# Shaping a minibinder against UPF0213 protein VC_A0739

The target is UPF0213 protein VC_A0739: MENLAELPSPWFVYLVRCANNALYCGITTDVSRRFAQHQKGRGAKALRGKGPLELVWSLPVADGKSAALKLEYRIKALSKSQKEALVAGMARIDQLEIIFQ

The starting minibinder is: MTPEDRKIYRENLAIRQKLIEQGKSTPYLEKAFNAMVDAMEKGGTKELIAWYLLLFQREAKRLFNQ

The predicted pose of the binder on its target:
């Protein structure tokens, strides 16, 4: 493939673990760059002073920023244990609305 | 290319070949597959590989449902 201009631009939803074990959810077009910004204290104000930080989960979202924002909202509404299930690979977001384990 | 990338490659190559054999392949499917492989070969992040995999699998699902 010589030209990728016709494929859509990526969006991701991700989770960052703080030193106090809390999980922060965000969206971005580039997870590595955004995580590096958070680590350097140049990212979300909510994450400043919360290090060491760890990127623990991400998911690509195919239908643009609006879809990524909707998914971010849904993930933020989950309980801590449900977010931990995503991180552990025990569940997908749609499965967590019907708890399987 | 990691062992995980190679497994993803083999599984999705089989899907791609099945669609070609059914005469259902599209330029979008081929672009997404090739972008996935290119990311694997160039040492792209897991996230970028997962992005192109998602694009490929959505198109493949659409084509199988024709």
């Amino acid at each position: 493939m010589e030209n990728l201009a016709e494929l859509p631009s990526p969006w991701f939803v991700y989770l960052v673990r703080c030193a106090n074990n809390a999980l922060y959810c965000g969206i971005t077009t580039d997870v590595s760059r955004r995580f590096a910004q958070h680590q350097k204290g140049r990212g979300a104000k909510a994450l400043r002073g919360k290090g060491p930080l760890e990127l623990v989960w991400s998911l690509p979202v195919a239908d643009g920023k609006s879809a990524a924002l909707k998914l971010e909202y849904r993930i933020k509404a989950l309980s801590k244990s449900q977010k931990e299930a995503l991180v552990a690979g025990m569940a997908r977001i749609d499965q967590l609305e019907i708890i399987f384990q | 290319m990691t062992p995980e990338d190679r497994k993803i490659y083999r599984e999705n190559l089989a899907i791609r070949q099945k669609l070609i054999e059914q005469g259902k392949s599209t330029p979008y499917l081929e672009k997404a597959f090739n972008a996935m492989v290119d990311a694997m070969e160039k040492g792209g992040t897991k996230e970028l590989i997962a992005w192109y995999l998602l694009l490929f699998q959505r198109e493949a699902k659409r084509l199988f449902n024709q």

All structures and changes in binding here are computed, not measured.

## 1. A50E, L54V and R58P

Binder mutant: A50E, L54V, R58P; predicted classification: strongly affinity-reducing. In the starting binder's third helix, A50 rests against target P60, L54 covers target P60 to A62, and R58 forms a salt bridge with target D63. The variant has no reliable placement on the target. Proline removes the positive charge and may distort the helix, but the mutations cannot be judged separately.

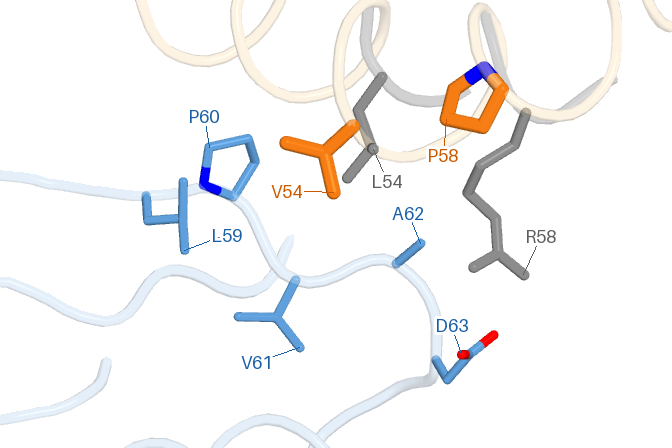
L54V and R58P are overlaid on the earlier pose near target P60 to D63, with old side chains gray, new ones orange and target residues blue. Throughout, dashed lines are the polar contacts of just the one model drawn; the discussion ignores those that don't recur across predictions.

## 2. A50V

The predicted affinity of the A50V variant, set against the best design so far, comes out far behind. Alanine's methyl group fits against target P60, whereas valine leaves the binding arrangement uncertain. The space is probably too tight for a branched side chain.

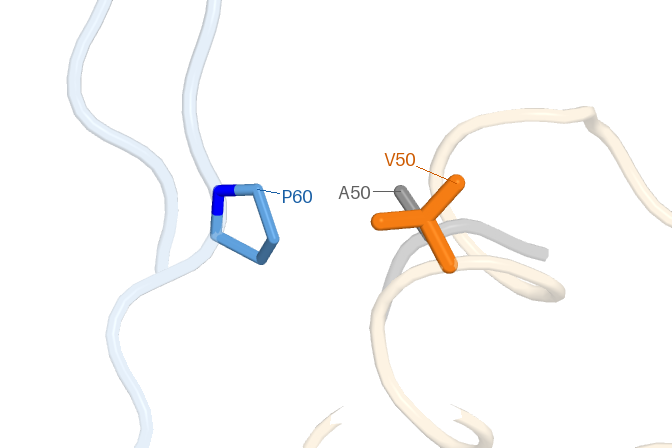
A50V is shown beside target P60.

## 3. Y28V

Seemingly, the Y28V variant's modelled affinity is lower than that of the best design so far. In helix 2, the tyrosine lies against target L7 and P8, while valine only grazes L7. This nonpolar patch appears to need a longer reach.

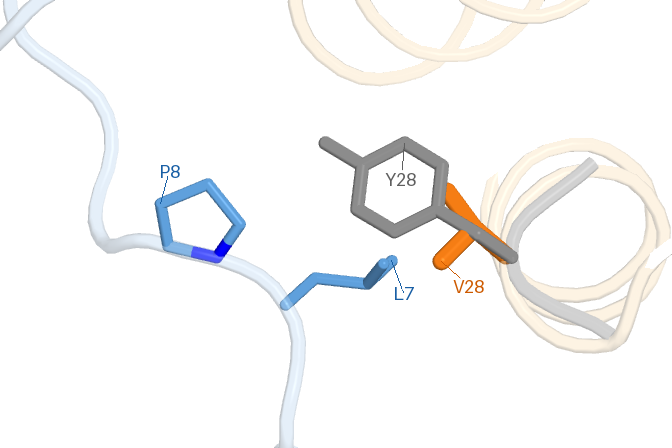
Y28V is shown with target L7 and P8.

## 4. K31I, N34P and L54W

Mutant: K31I, N34P, L54W; predicted classification: strongly affinity-reducing. No dependable complex emerges. Isoleucine cannot reproduce K31's salt bridge to target E6, and tryptophan may crowd target P60 to A62. Binder N34 has no lasting target contact, but proline there could disrupt helix 2.

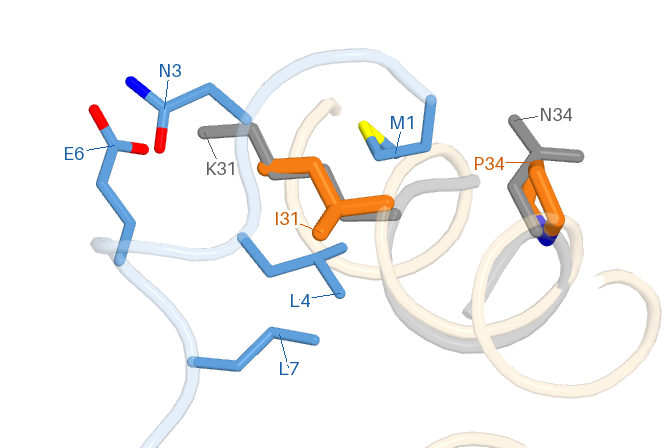
K31I and N34P are overlaid on the earlier pose near target N3, L4, E6 and L7.

## 5. P27F, K31F and W51M

The computed affinity of the P27F, K31F, W51M variant falls far behind the best design so far. Its placement is uncertain, so only the old contacts offer clues. Binder P27 has no steady partner, K31 pairs with target E6, and W51 in helix 3 spans target P8 to P10, F12, P60 and A62. Losing that broad aromatic surface is one plausible cause.

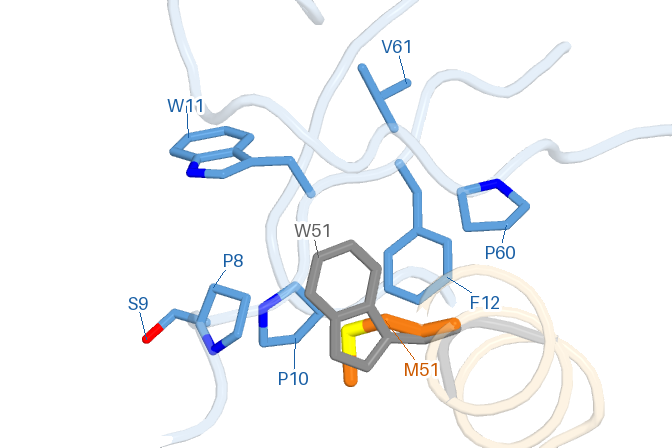
W51M is overlaid on the earlier pose near target P8, P10, F12 and P60.

## 6. Y28V, A35Y and L54I

With Y28V, A35Y and L54I, expected affinity appears much lower than in the best design so far. The complex cannot be modelled confidently. Y28V is already unfavorable alone; in addition, tyrosine may overfill the space where A35 meets target L4, and isoleucine may fit target P60 to A62 less well than leucine.

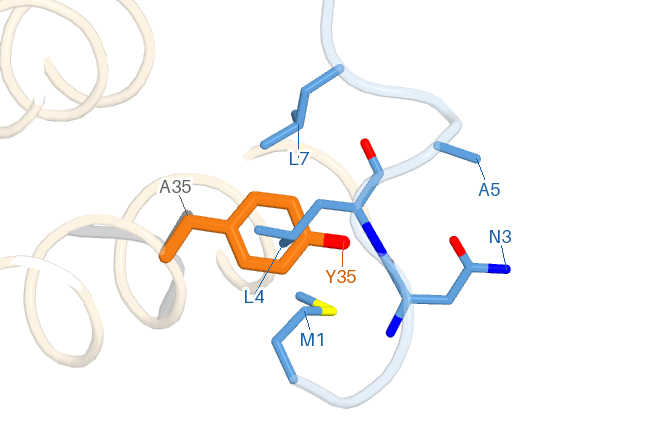
A35Y is overlaid on the earlier pose near target N3, L4 and L7.

## 7. R10E

Mutant: R10E; predicted classification: roughly affinity-neutral. Neither side chain at this helix 1 position steadily contacts the target, which probably explains why reversing the charge matters little. The mutation is not kept.

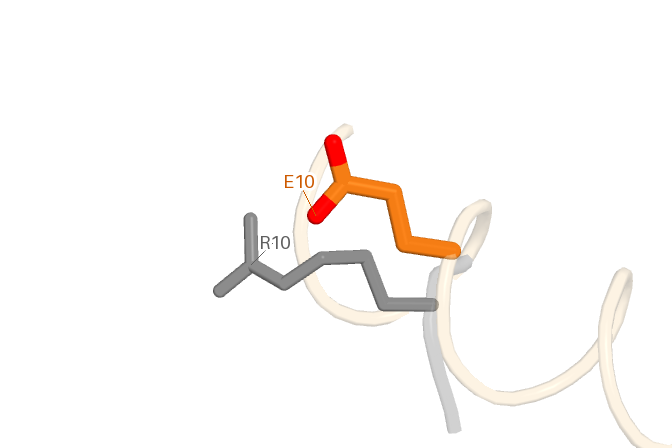
R10E is shown with no target residue close enough to draw.

## 8. E47D, L55V and R58K

The predicted affinity of the E47D, L55V, R58K variant comes out behind the best design so far, still the starting sequence. Along helix 3, D47 retains contact with target F12 and V31 and adds a hydrogen bond to target S58. However, V55 loses target L7, and K58 loses target A62 while preserving the salt bridge to D63. The lost packing may outweigh the new bond.

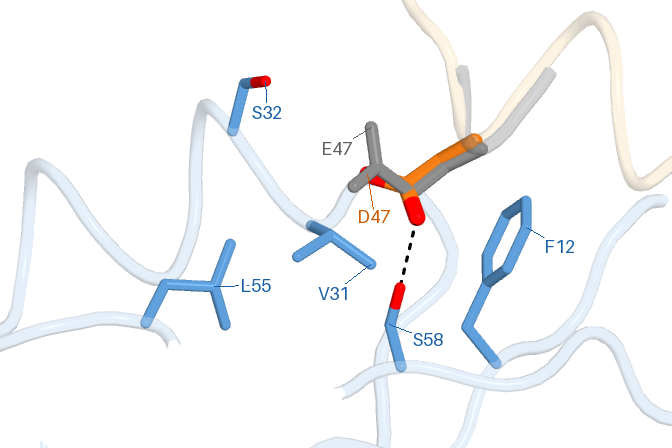
E47D is shown with target F12, V31 and S58.

## 9. W51Y

Seemingly, the W51Y variant's modelled affinity is higher than that of the best design so far. Tyrosine gives up tryptophan's packing against target P8 and A62 but stays against S9, P10, F12 and P60, and it hydrogen-bonds to the target backbone at P8 and S9. Binder L55 now reaches target A62. The smaller ring may let the helix settle more snugly. W51Y is carried forward.

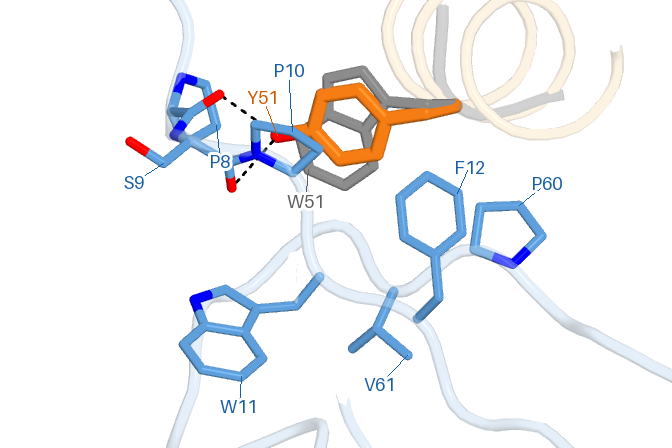
W51Y is shown with target P8, S9, P10, F12 and P60.

## 10. K7A

Mutant: K7A; predicted classification: roughly affinity-neutral. Neither lysine nor alanine at this helix 1 position engages the target consistently, so the long charged side chain seems dispensable. K7 stays.

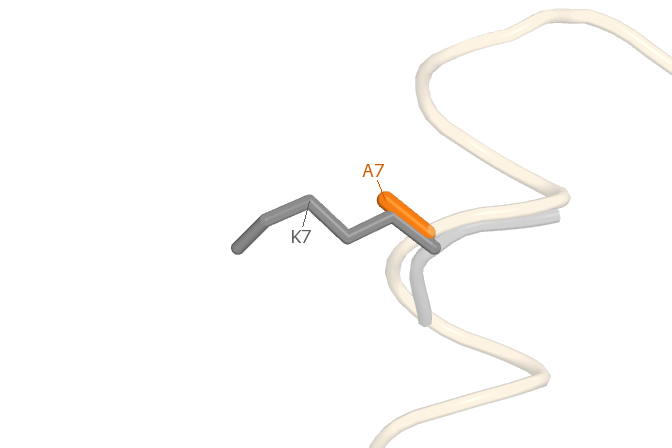
K7A is shown with no target residue within drawing range.

## 11. Y52I

The computed affinity of the Y52I variant, set against the best design so far, comes out far behind. This helix 3 position switches from target L7 to L4, and other contacts shift. Binder K31 leaves target L7 and the A5 backbone for a salt bridge with E6, binder N34 meets target N3, and binder L55 loses target P8. The tyrosine may hold the target's N-terminal loop in a favorable position.

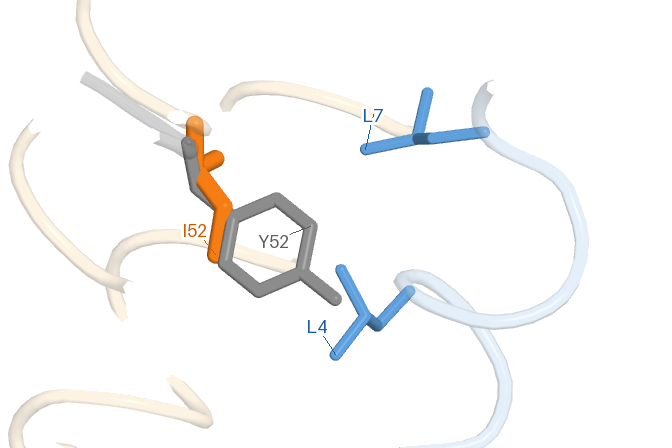
Y52I is shown with target L4 and L7.

## 12. K31R

The K31R variant's expected affinity seems about the same as that of the best design so far. Both side chains lie against target A5 and L7, although arginine here lacks lysine's hydrogen bond to the A5 backbone. Their long nonpolar stems probably do similar work. Lysine is retained.

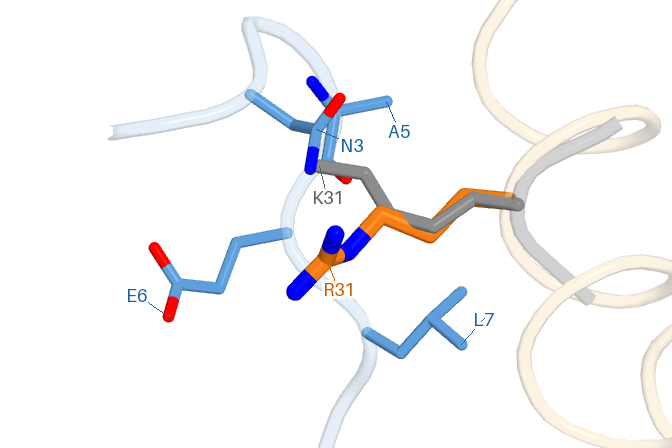
K31R is shown with target A5, E6 and L7.

## 13. P27N, A32V and E47Y

Mutant: P27N, A32V, E47Y; predicted classification: roughly affinity-neutral. Y47 extends beyond target F12 and V31 to target L55 and S58, and V32 firms up a faint contact with target L7. Meanwhile, binder L55 loses that same L7, and N27 gives up proline's light touch on target A5. Gains and losses may cancel, and none of these mutations is kept.

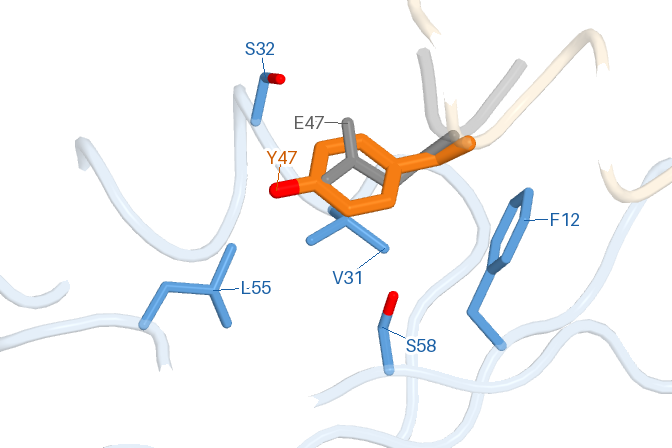
E47Y is shown with target F12, V31, L55 and S58.

## 14. E21A, K31R and Y51F

The predicted affinity of the E21A, K31R, Y51F variant comes out ahead of the best design so far. Phenylalanine loses tyrosine's backbone hydrogen bonds but adds packing against target P8 and V61, suggesting that this proline-rich site suits a nonpolar ring. R31 keeps lysine's contacts, this time including the bond to target A5, while position 21 in helix 1 has no steady partner. Although Y51F changes the contacts most, its contribution is not isolated. All three mutations are carried forward.

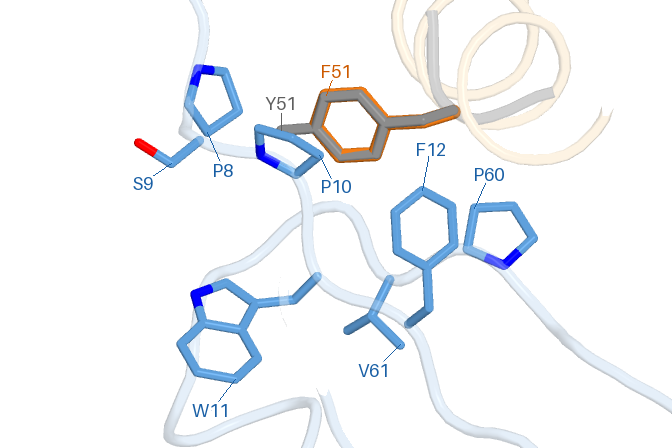
Y51F is shown with target P8, P10, F12, P60 and V61.

## 15. R31I, L48V and A50V

Seemingly, the R31I, L48V, A50V variant's modelled affinity is far lower than that of the best design so far. Its position on the target is unresolved. Isoleucine's side chain cannot hydrogen-bond to target A5, and valine shortens the binder's reach from position 48 toward target P10. A50V, beside target P60, is damaging alone in the starting design and might suffice here.

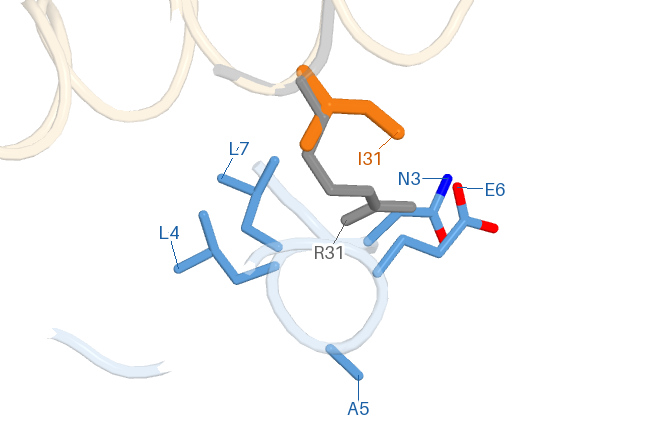
R31I is shown with target A5, E6 and L7.

## 16. R31K

Mutant: R31K; predicted classification: roughly affinity-neutral. Lysine loses some packing against target A5 but keeps the bond to its backbone and the contact with target L7. The two basic residues again look interchangeable, and arginine stays.

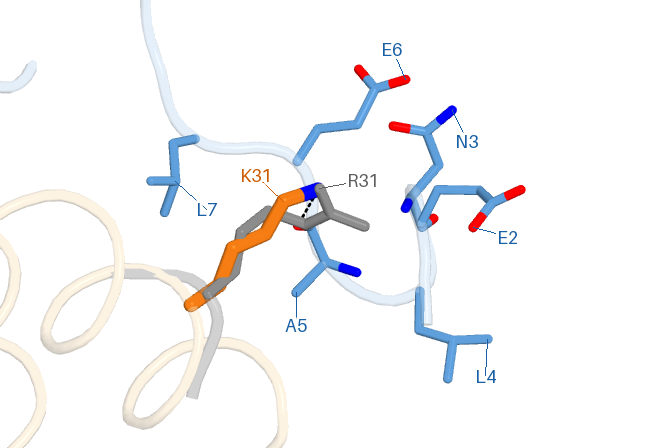
R31K is shown with target A5, E6 and L7.

## 17. K7A, A39V and T45S

The computed affinity of the K7A, A39V, T45S variant comes out ahead of the best design so far. Binder positions 7 and 39, in helices 1 and 2, have no steady target contact before or after, and the loop mutation T45S removes only a glancing contact with target S32. The contacts do not explain the gain. All three mutations are kept.

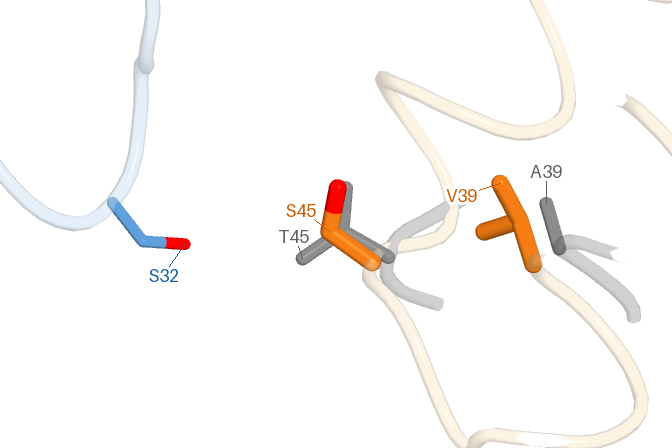
T45S and A39V are shown with target S32.

## What this target wants from a binder

The best design overall carries K7A, E21A, K31R, A39V, T45S and W51F. It has a confidently modelled interface and is predicted to bind far better than the start.

Its sequence is: MTPEDRAIYRENLAIRQKLIAQGKSTPYLERAFNAMVDVMEKGGSKELIAFYLLLFQREAKRLFNQ

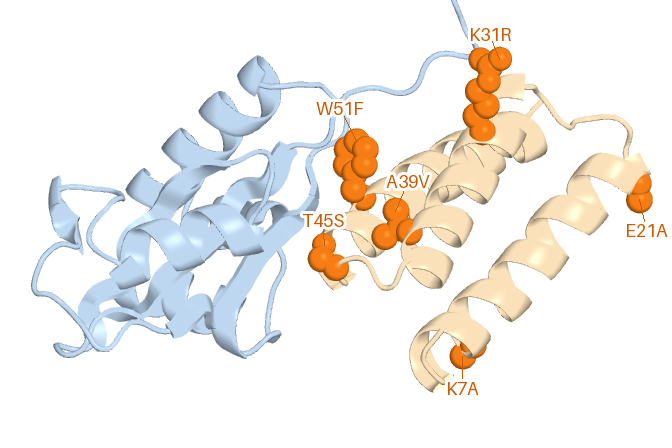
The final complex shows the target in pale blue and the binder in pale orange, with side chains that differ from the start as orange spheres.

The predictions favor a largely nonpolar face on helices 2 and 3, centered on an aromatic ring at binder position 51 against target P8 to P10, F12, P60 and V61. Tyrosine outperforms tryptophan there, and the best design uses phenylalanine. They also favor tyrosines at binder positions 28 and 52 against target L7, and a small alanine at 50 against target P60.

Around this center, either lysine or arginine at binder position 31 reaches target L7 and the A5 backbone. The best design retains leucines at 48, 54 and 55 for nonpolar packing, E47 against target F12 and V31, and R58 paired with target D63, although none of these is tested alone.

The predictions argue against valine at binder positions 28 or 50, isoleucine at 52 and, less certainly, new prolines within the interface helices. Extra contacts bring no predicted gain in the variants that also give up existing packing against target L7 or P8.